Target: DUF3024 domain-containing protein from Bacteroidota

Target sequence: MLNLAKEFKHIISSLKILKYVNERTLFTCKVIITFYNKSTLSVKEYRFANKERKYSFHWMDKNHKMIIRWDNAEHWKNISTFPHHKHIGKNVFPTTEITLEQVLIEIEKHINRPKN

Starting nanobody (VHH), numbered sequentially along the chain: QVQLVESGGGLVQAGGSLRLSCAASGNIGSINVMGWYRQTPGSQRELVATILSFLGFFAGNTNYVDSVKGRFTISGDNAKNTVYLQMSSLKPEDTAVYYCNLKSRPFGSFETYDYWGQGTQVTVSS

Predicted structure:
């Protein structure tokens, strides 16, 4: 329902679309988003005719060091939310299936975080 | 719920230039293919040019029919959610009704919605 551009355009400085395929049986989208704080988000989204979804949202600081990666690659079978998980530092944590909107909300909160 | 407002058509001599614009408004999805098709009487609509946008940013992913490559340029204005078709070195065979098109997809949805403008006449005289 919400227009993501209207909600998040104010934190985005630039954007590159690396790949877009929208066919009857396959959706593929690869995008790099650069935020005004110089961090970047690599967006990868795949959808298949069988309704299977694969995704990766990779957020990096200005030095290209990972802040958080959310993805559903099937490497972490013992996590309670399998296949969905997030990487922070060298650790892997459970998380529910995540959308680009939810990721952008998290990033916006970080950008707008009051200083202590 | 989506509206496309076209402008910029008209009559021009061969070799001349025109600039078409199409402003999109309403409940527009996160991933959009915008551009123009053209049609002469008795023919199907022909793709002319398209550009991709994501989250309201036109990212320069363009596509052109071969007959206009090097003569037409599609571009976008992020703030106005508007695309432009700069038409140069116009030929009589470019005479057609030009229709703005938006293929829009909400993020996280498999569905794509297809919207068309009412069309604008471009006439290129010898």
């Amino acid at each position: 329902m919400l227009n993501l551009a209207k909600e998040f355009k104010h934190i985005i400085s630039s954007l590159k679309i690396l790949k877009y395929v929208n066919e009857r049986t396959l959706f593929t989208c690869k995008v790099i988003i650069t935020f005004y704080n110089k961090s970047t988000l690599s967006v990868k989204e795949y959808r298949f005719a069988n309704k299977e979804r694969k995704y990766s949202f990779h957020w990096m600081d200005k030095n290209h060091k990972m802040i958080i990666r959310w993805d559903n690659a099937e490497h972490w079978k013992n996590i309670s939310t399998f296949p969905h998980h997030k990487h922070i530092g060298k650790n892997v944590f459970p998380t529910t299936e995540i959308t680009l909107e939810q990721v952008l909300i998290e990033i916006e909160k970080h950008i707008n975080r009051p200083k202590n | 719920q989506v509206q496309l407002v076209e402008s910029g058509g008209g009559l021009v001599q061969a070799g001349g230039s025109l600039r078409l614009s199409c402003a999109a408004s309403g409940n527009i999805g996160s991933i959009n293919v915008m551009g123009w098709y053209r049609q002469t009487p008795g023919s199907q609509r022909e793709l002319v040019a398209t550009i991709l946008s994501f989250l309201g940013f036109f990212a320069g992913n363009t596509n052109y029919v071969d007959s206009v490559k090097g003569r037409f340029t599609i571009s976008g204005d992020n703030a106005k959610n508007t695309v432009y078709l700069q038409m140069s070195s116009l030929k009589p065979e470019d005479t057609a009704v030009y229709y703005c098109n938006l293929k829009s997809r909400p993020f996280g949805s498999f569905e794509t919605y297809d919207y068309w403008g009412q069309g604008t006449q471009v006439t290129v005289s010898s």

All structures and binding outcomes here are computed predictions, not experimental measurements.

## Variant 1: F107→L

F107→L, in the binder's CDR3, leaves predicted binding essentially unchanged. Phenylalanine lies against target E45 and L100, while leucine keeps only L100, and binder R105 gains a hydrogen bond to target N22. A smaller hydrophobic side chain seems adequate, but the starting design remains the baseline.

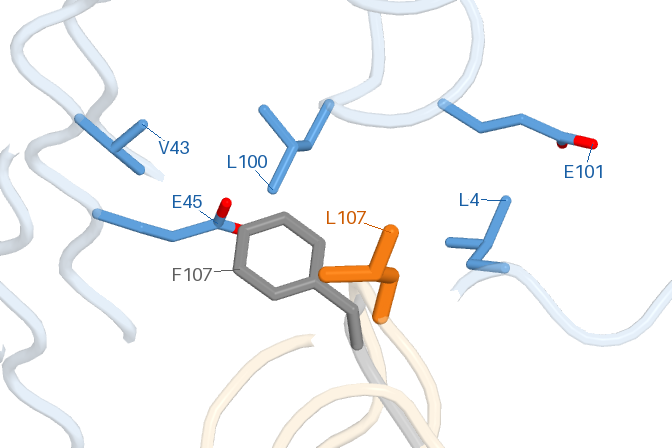
F107→L, with the old side chain gray, the new one orange, and target residues including E45 and L100 blue. Here and below, any dashes link polar atoms that lie close in one sampled model; the text follows the consensus of the predictions, so the two can differ.

## Variant 2: G56→K

With G56→K in CDR2, the design ranks about level with the baseline. Glycine's backbone hydrogen bond to target K9 is lost. Lysine instead rests against target K9 and E7, forming a salt bridge with the latter, and other binder residues reach target L2 and N3. These changes may cancel out, and G56 stays.

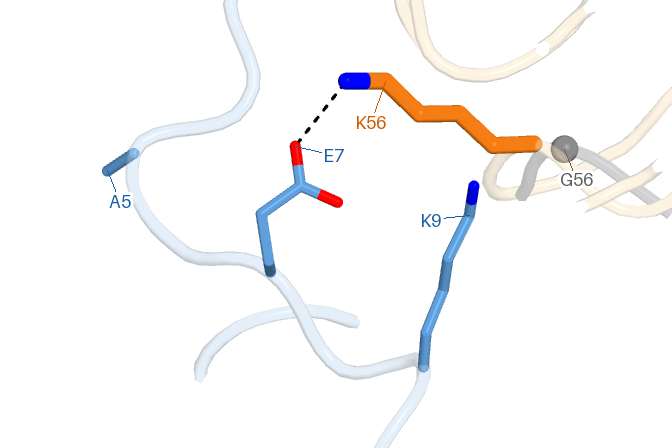
G56→K beside target A5, E7 and K9.

## Variant 3: N27→Y and F110→W

Pairing N27→Y in CDR1 with F110→W in CDR3 makes little difference to the calculation. Tyrosine reaches target N3, where asparagine has no stable partner. Tryptophan keeps phenylalanine's contact with target R47 but loses T25, and binder L55 leaves target L4. Neither larger side chain is adopted.

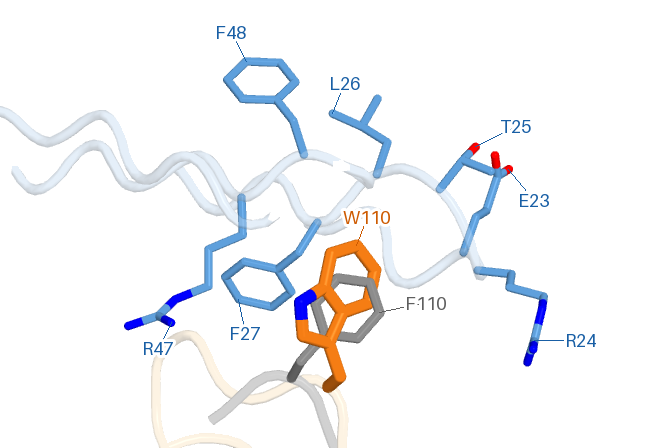
F110→W near target T25, F27 and R47.

## Variant 4: G56→A

G56→A is disfavored by the calculation and dropped. Alanine only grazes target A5 and K9, and the backbone hydrogen bond to K9 disappears. Lysine also loses that bond, but alanine offers no salt bridge in return, which may explain the difference.

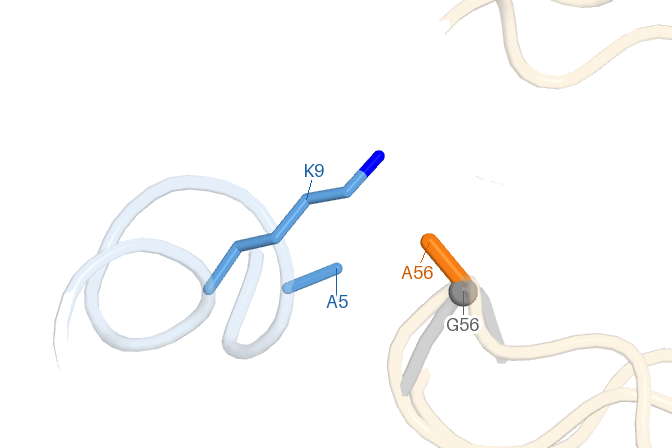
G56→A beside target A5 and K9.

## Variant 5: S53→V

The CDR2 mutation S53→V ranks lower, so serine stays. Serine just brushes target I17, and valine makes no lasting target contact. So small a change in contacts does not explain the result.

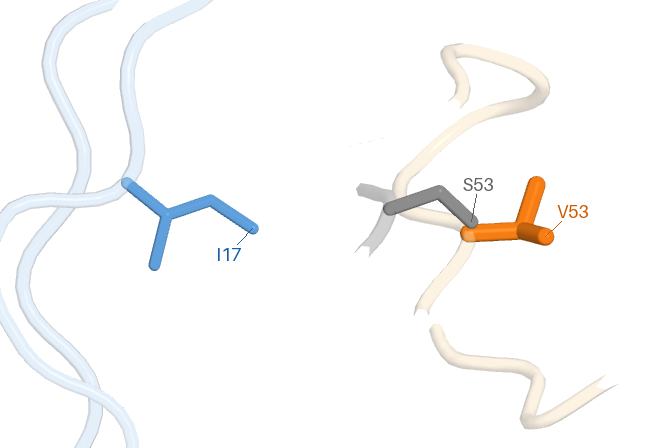
S53→V near target I17.

## Variant 6: F57→G

F57→G in CDR2 is predicted to diminish binding sharply. In the baseline, the ring sits against target K9, I12 and L15; with glycine, the binder cannot be placed reliably. Removing the ring probably strips out a hydrophobic anchor and loosens the loop. F57 is retained.

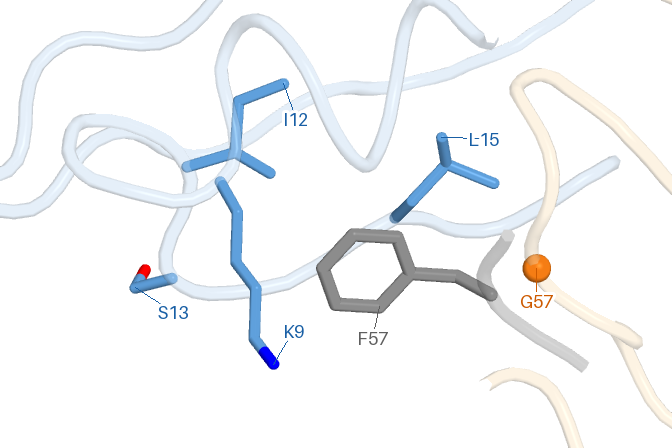
F57→G among target K9, I12, S13 and L15.

## Variant 7: L55→P and R105→K

Together, L55→P in CDR2 and R105→K in CDR3 rank far lower. Baseline L55 contacts target L4, A5 and L15, while R105 leans on target F27, near the like-charged R47. The variant yields no trustworthy binding geometry and is discarded. Proline may distort CDR2, but neither mutation is tested alone.

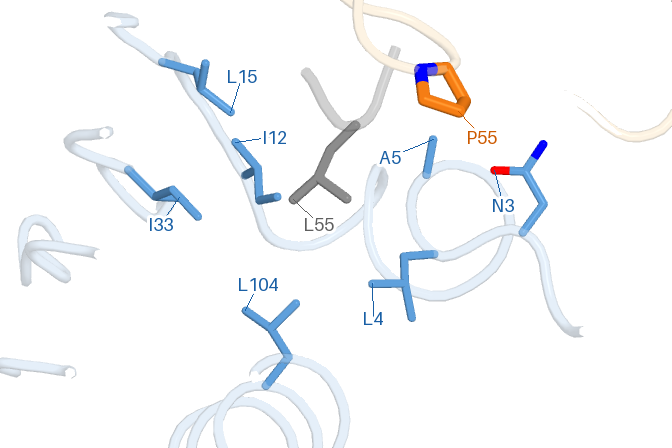
L55→P near target L4, A5 and L15, with the variant laid onto the earlier design's pose.

## Variant 8: A59→P and G108→R

The calculation is indifferent to A59→P in CDR2 combined with G108→R in CDR3. Proline keeps alanine's contact with target I17 and adds L15. Arginine preserves glycine's backbone hydrogen bond to target R47 and reaches T99. Both positions appear tolerant, but the baseline stands.

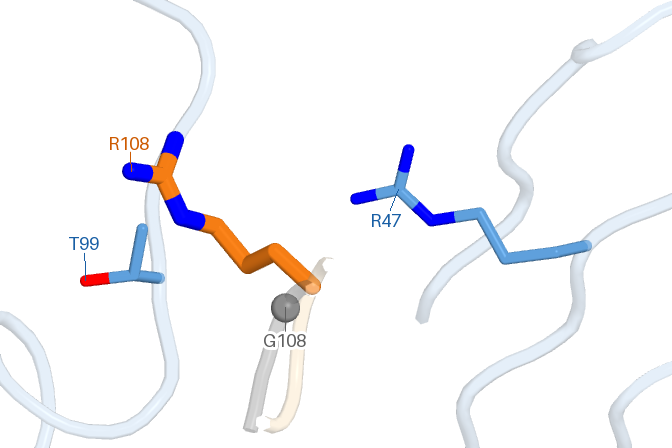
G108→R with target R47 and T99.

## Variant 9: F110→H

F110→H leaves predicted binding about where it was. Histidine stays against target R47 and trades T25 for L26, suggesting that this spot does not specifically need phenylalanine. The mutation is not kept.

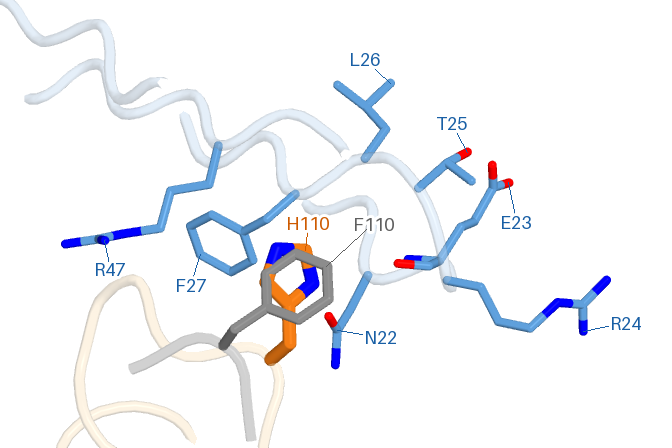
F110→H near target T25, L26 and R47.

## Variant 10: I31→L and F107→L

When I31→L in CDR1 joins F107→L, the ranking holds steady. Like isoleucine, L31 meets target Y20 and F27. L107 this time retains target E45 and L100 and adds F27. Both swaps preserve hydrophobic character, which plausibly explains their neutrality, and neither carries forward.

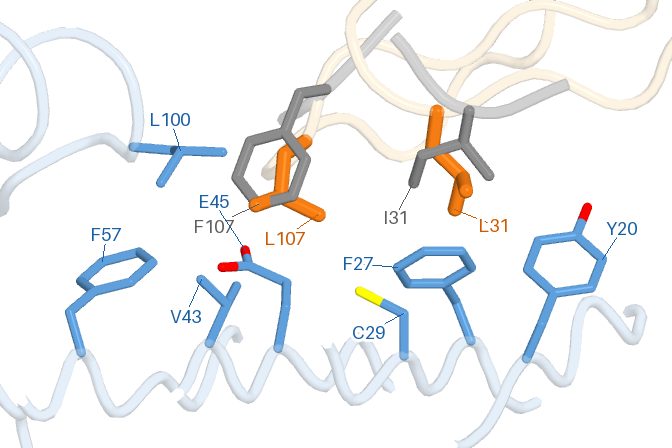
I31→L and F107→L with target Y20, F27, E45 and L100.

## Variant 11: T112→A

T112→A in CDR3 is predicted to boost binding and becomes the baseline. Threonine's hydrogen bond to target N22 vanishes, and alanine has no steady partner. However, backbone hydrogen bonds appear from binder S109 to target N22 and from binder I28 to target N3, while binder F107 reaches target F27. The smaller residue may let the loops settle more favorably.

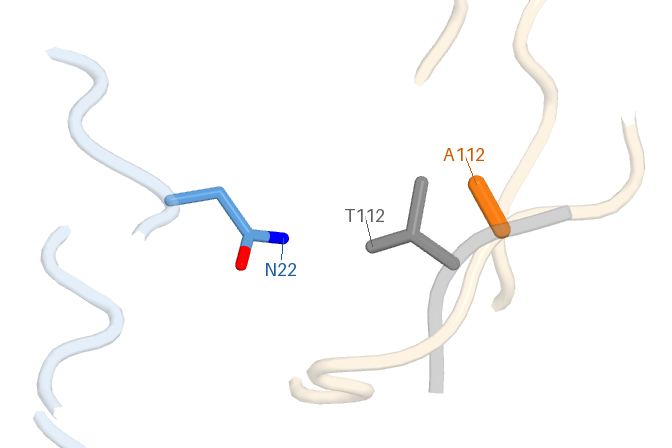
T112→A beside target N22.

## Variant 12: L52→Q and F110→Y

With L52→Q in CDR2 and F110→Y, the modelled interface deteriorates greatly, and both are dropped. Glutamine keeps target Y20 but loses leucine's contact with I17. F110, which in this baseline spreads across target R24 to F27, R47 and F48, gives way to a tyrosine touching just R47 and K51. The recently gained contacts of binder I28 and F107 also go. A polar amide may suit the hydrophobic I17 surface poorly, though the two effects cannot be separated.

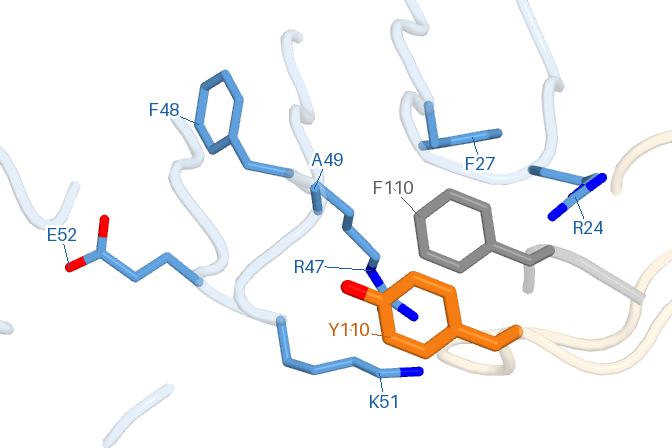
F110→Y near target R24, F27, R47, F48 and K51.

## Variant 13: S30→Y

S30→Y in CDR1 is favored by the calculation and joins T112→A in the baseline. Serine only skims target L4, whereas tyrosine lies against target L100 and hydrogen-bonds to E45. The binder shifts: its I31 reaches target C29, its V33 meets target Y20, and its L55 exchanges target A5 and L15 for L104. Binder I28 loses its bond to target N3. The long aromatic side chain probably fills space that serine cannot.

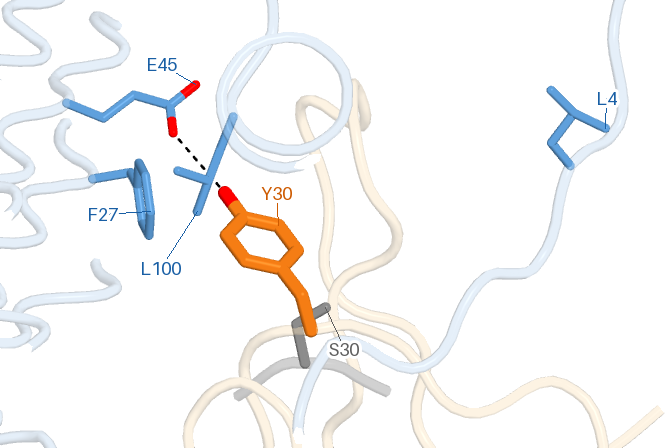
S30→Y with target L4, F27, E45 and L100.

## Variant 14: R105→L and F110→S

The modelled interface improves with R105→L and F110→S, and both carry forward. Leucine keeps the contact with target F27 while giving up arginine's hydrogen bond to target N22. Serine merely brushes target N22 and R47, where phenylalanine rests on R47 and K51. Binder L55 regains target A5, and binder I31 loses target C29. Removing a positive charge near target R47 may help, but neither mutation can be credited individually.

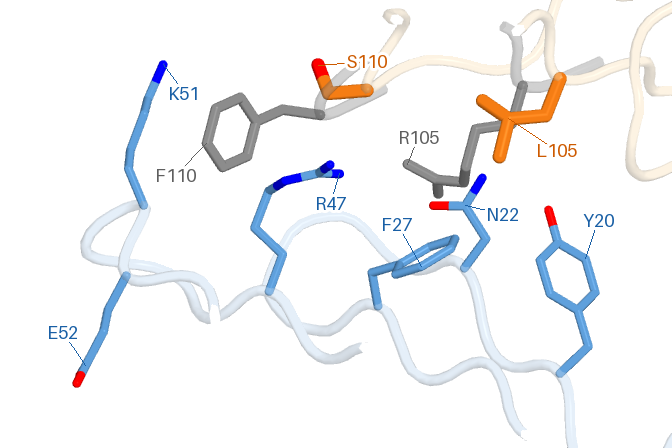
R105→L and F110→S near target N22, F27, R47 and K51.

## Variant 15: Y30→S and P106→G

Y30→S with P106→G in CDR3 ranks far below the baseline and is set aside. Serine touches target L4 instead of L100, and position 106 has no steady target contact either way. The binder moves, separating its L55 from target L104 and its L105 from target F27, and breaking the hydrogen bond from its N61 to the target I17 backbone. This fits the earlier benefit of tyrosine, although glycine may also loosen CDR3.

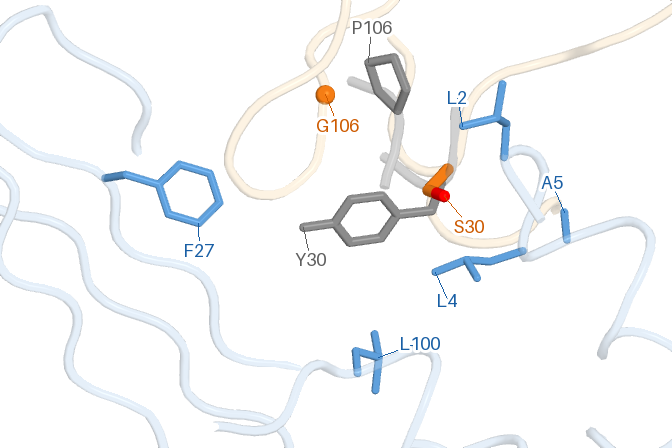
Y30→S and P106→G with target L4, F27 and L100.

## Final design

The best design is variant 14, carrying S30→Y, R105→L, F110→S and T112→A. It ranks far above the start, with a confidently predicted interface.

Final sequence: QVQLVESGGGLVQAGGSLRLSCAASGNIGYINVMGWYRQTPGSQRELVATILSFLGFFAGNTNYVDSVKGRFTISGDNAKNTVYLQMSSLKPEDTAVYYCNLKSLPFGSSEAYDYWGQGTQVTVSS

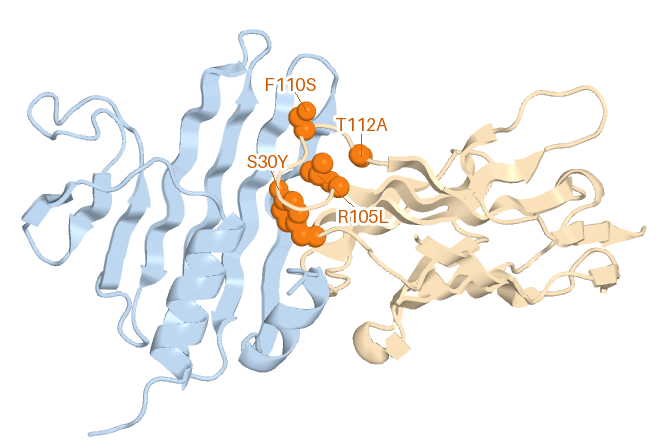
The final complex, with the target pale blue, the binder pale orange and side chains that differ from the start as orange spheres.

## What the target wants

The predictions favor hydrophobic coverage of the target's strands and adjoining helices. In CDR2, F54 spans target L15, I17, C29, V31 and L100, though it is never varied. F57 supplies a ring against target K9, I12 and L15, and aliphatic L52 and L55 cover target I17/Y20 and A5/I12/L104, respectively. Framework N61 and N78 add hydrogen bonds to target I17 and K9.

In CDR1, the calculation prefers tyrosine at 30, against target L100, and accepts isoleucine or leucine at 31, against target Y20 and F27. In CDR3, it favors alanine at 112 and L105, on target F27, paired with S110. Position 107 takes phenylalanine or leucine beside target L100.

The predictions argue against F57→G, G56→A and S53→V, and against the pairs L55→P/R105→K, L52→Q/F110→Y and Y30→S/P106→G.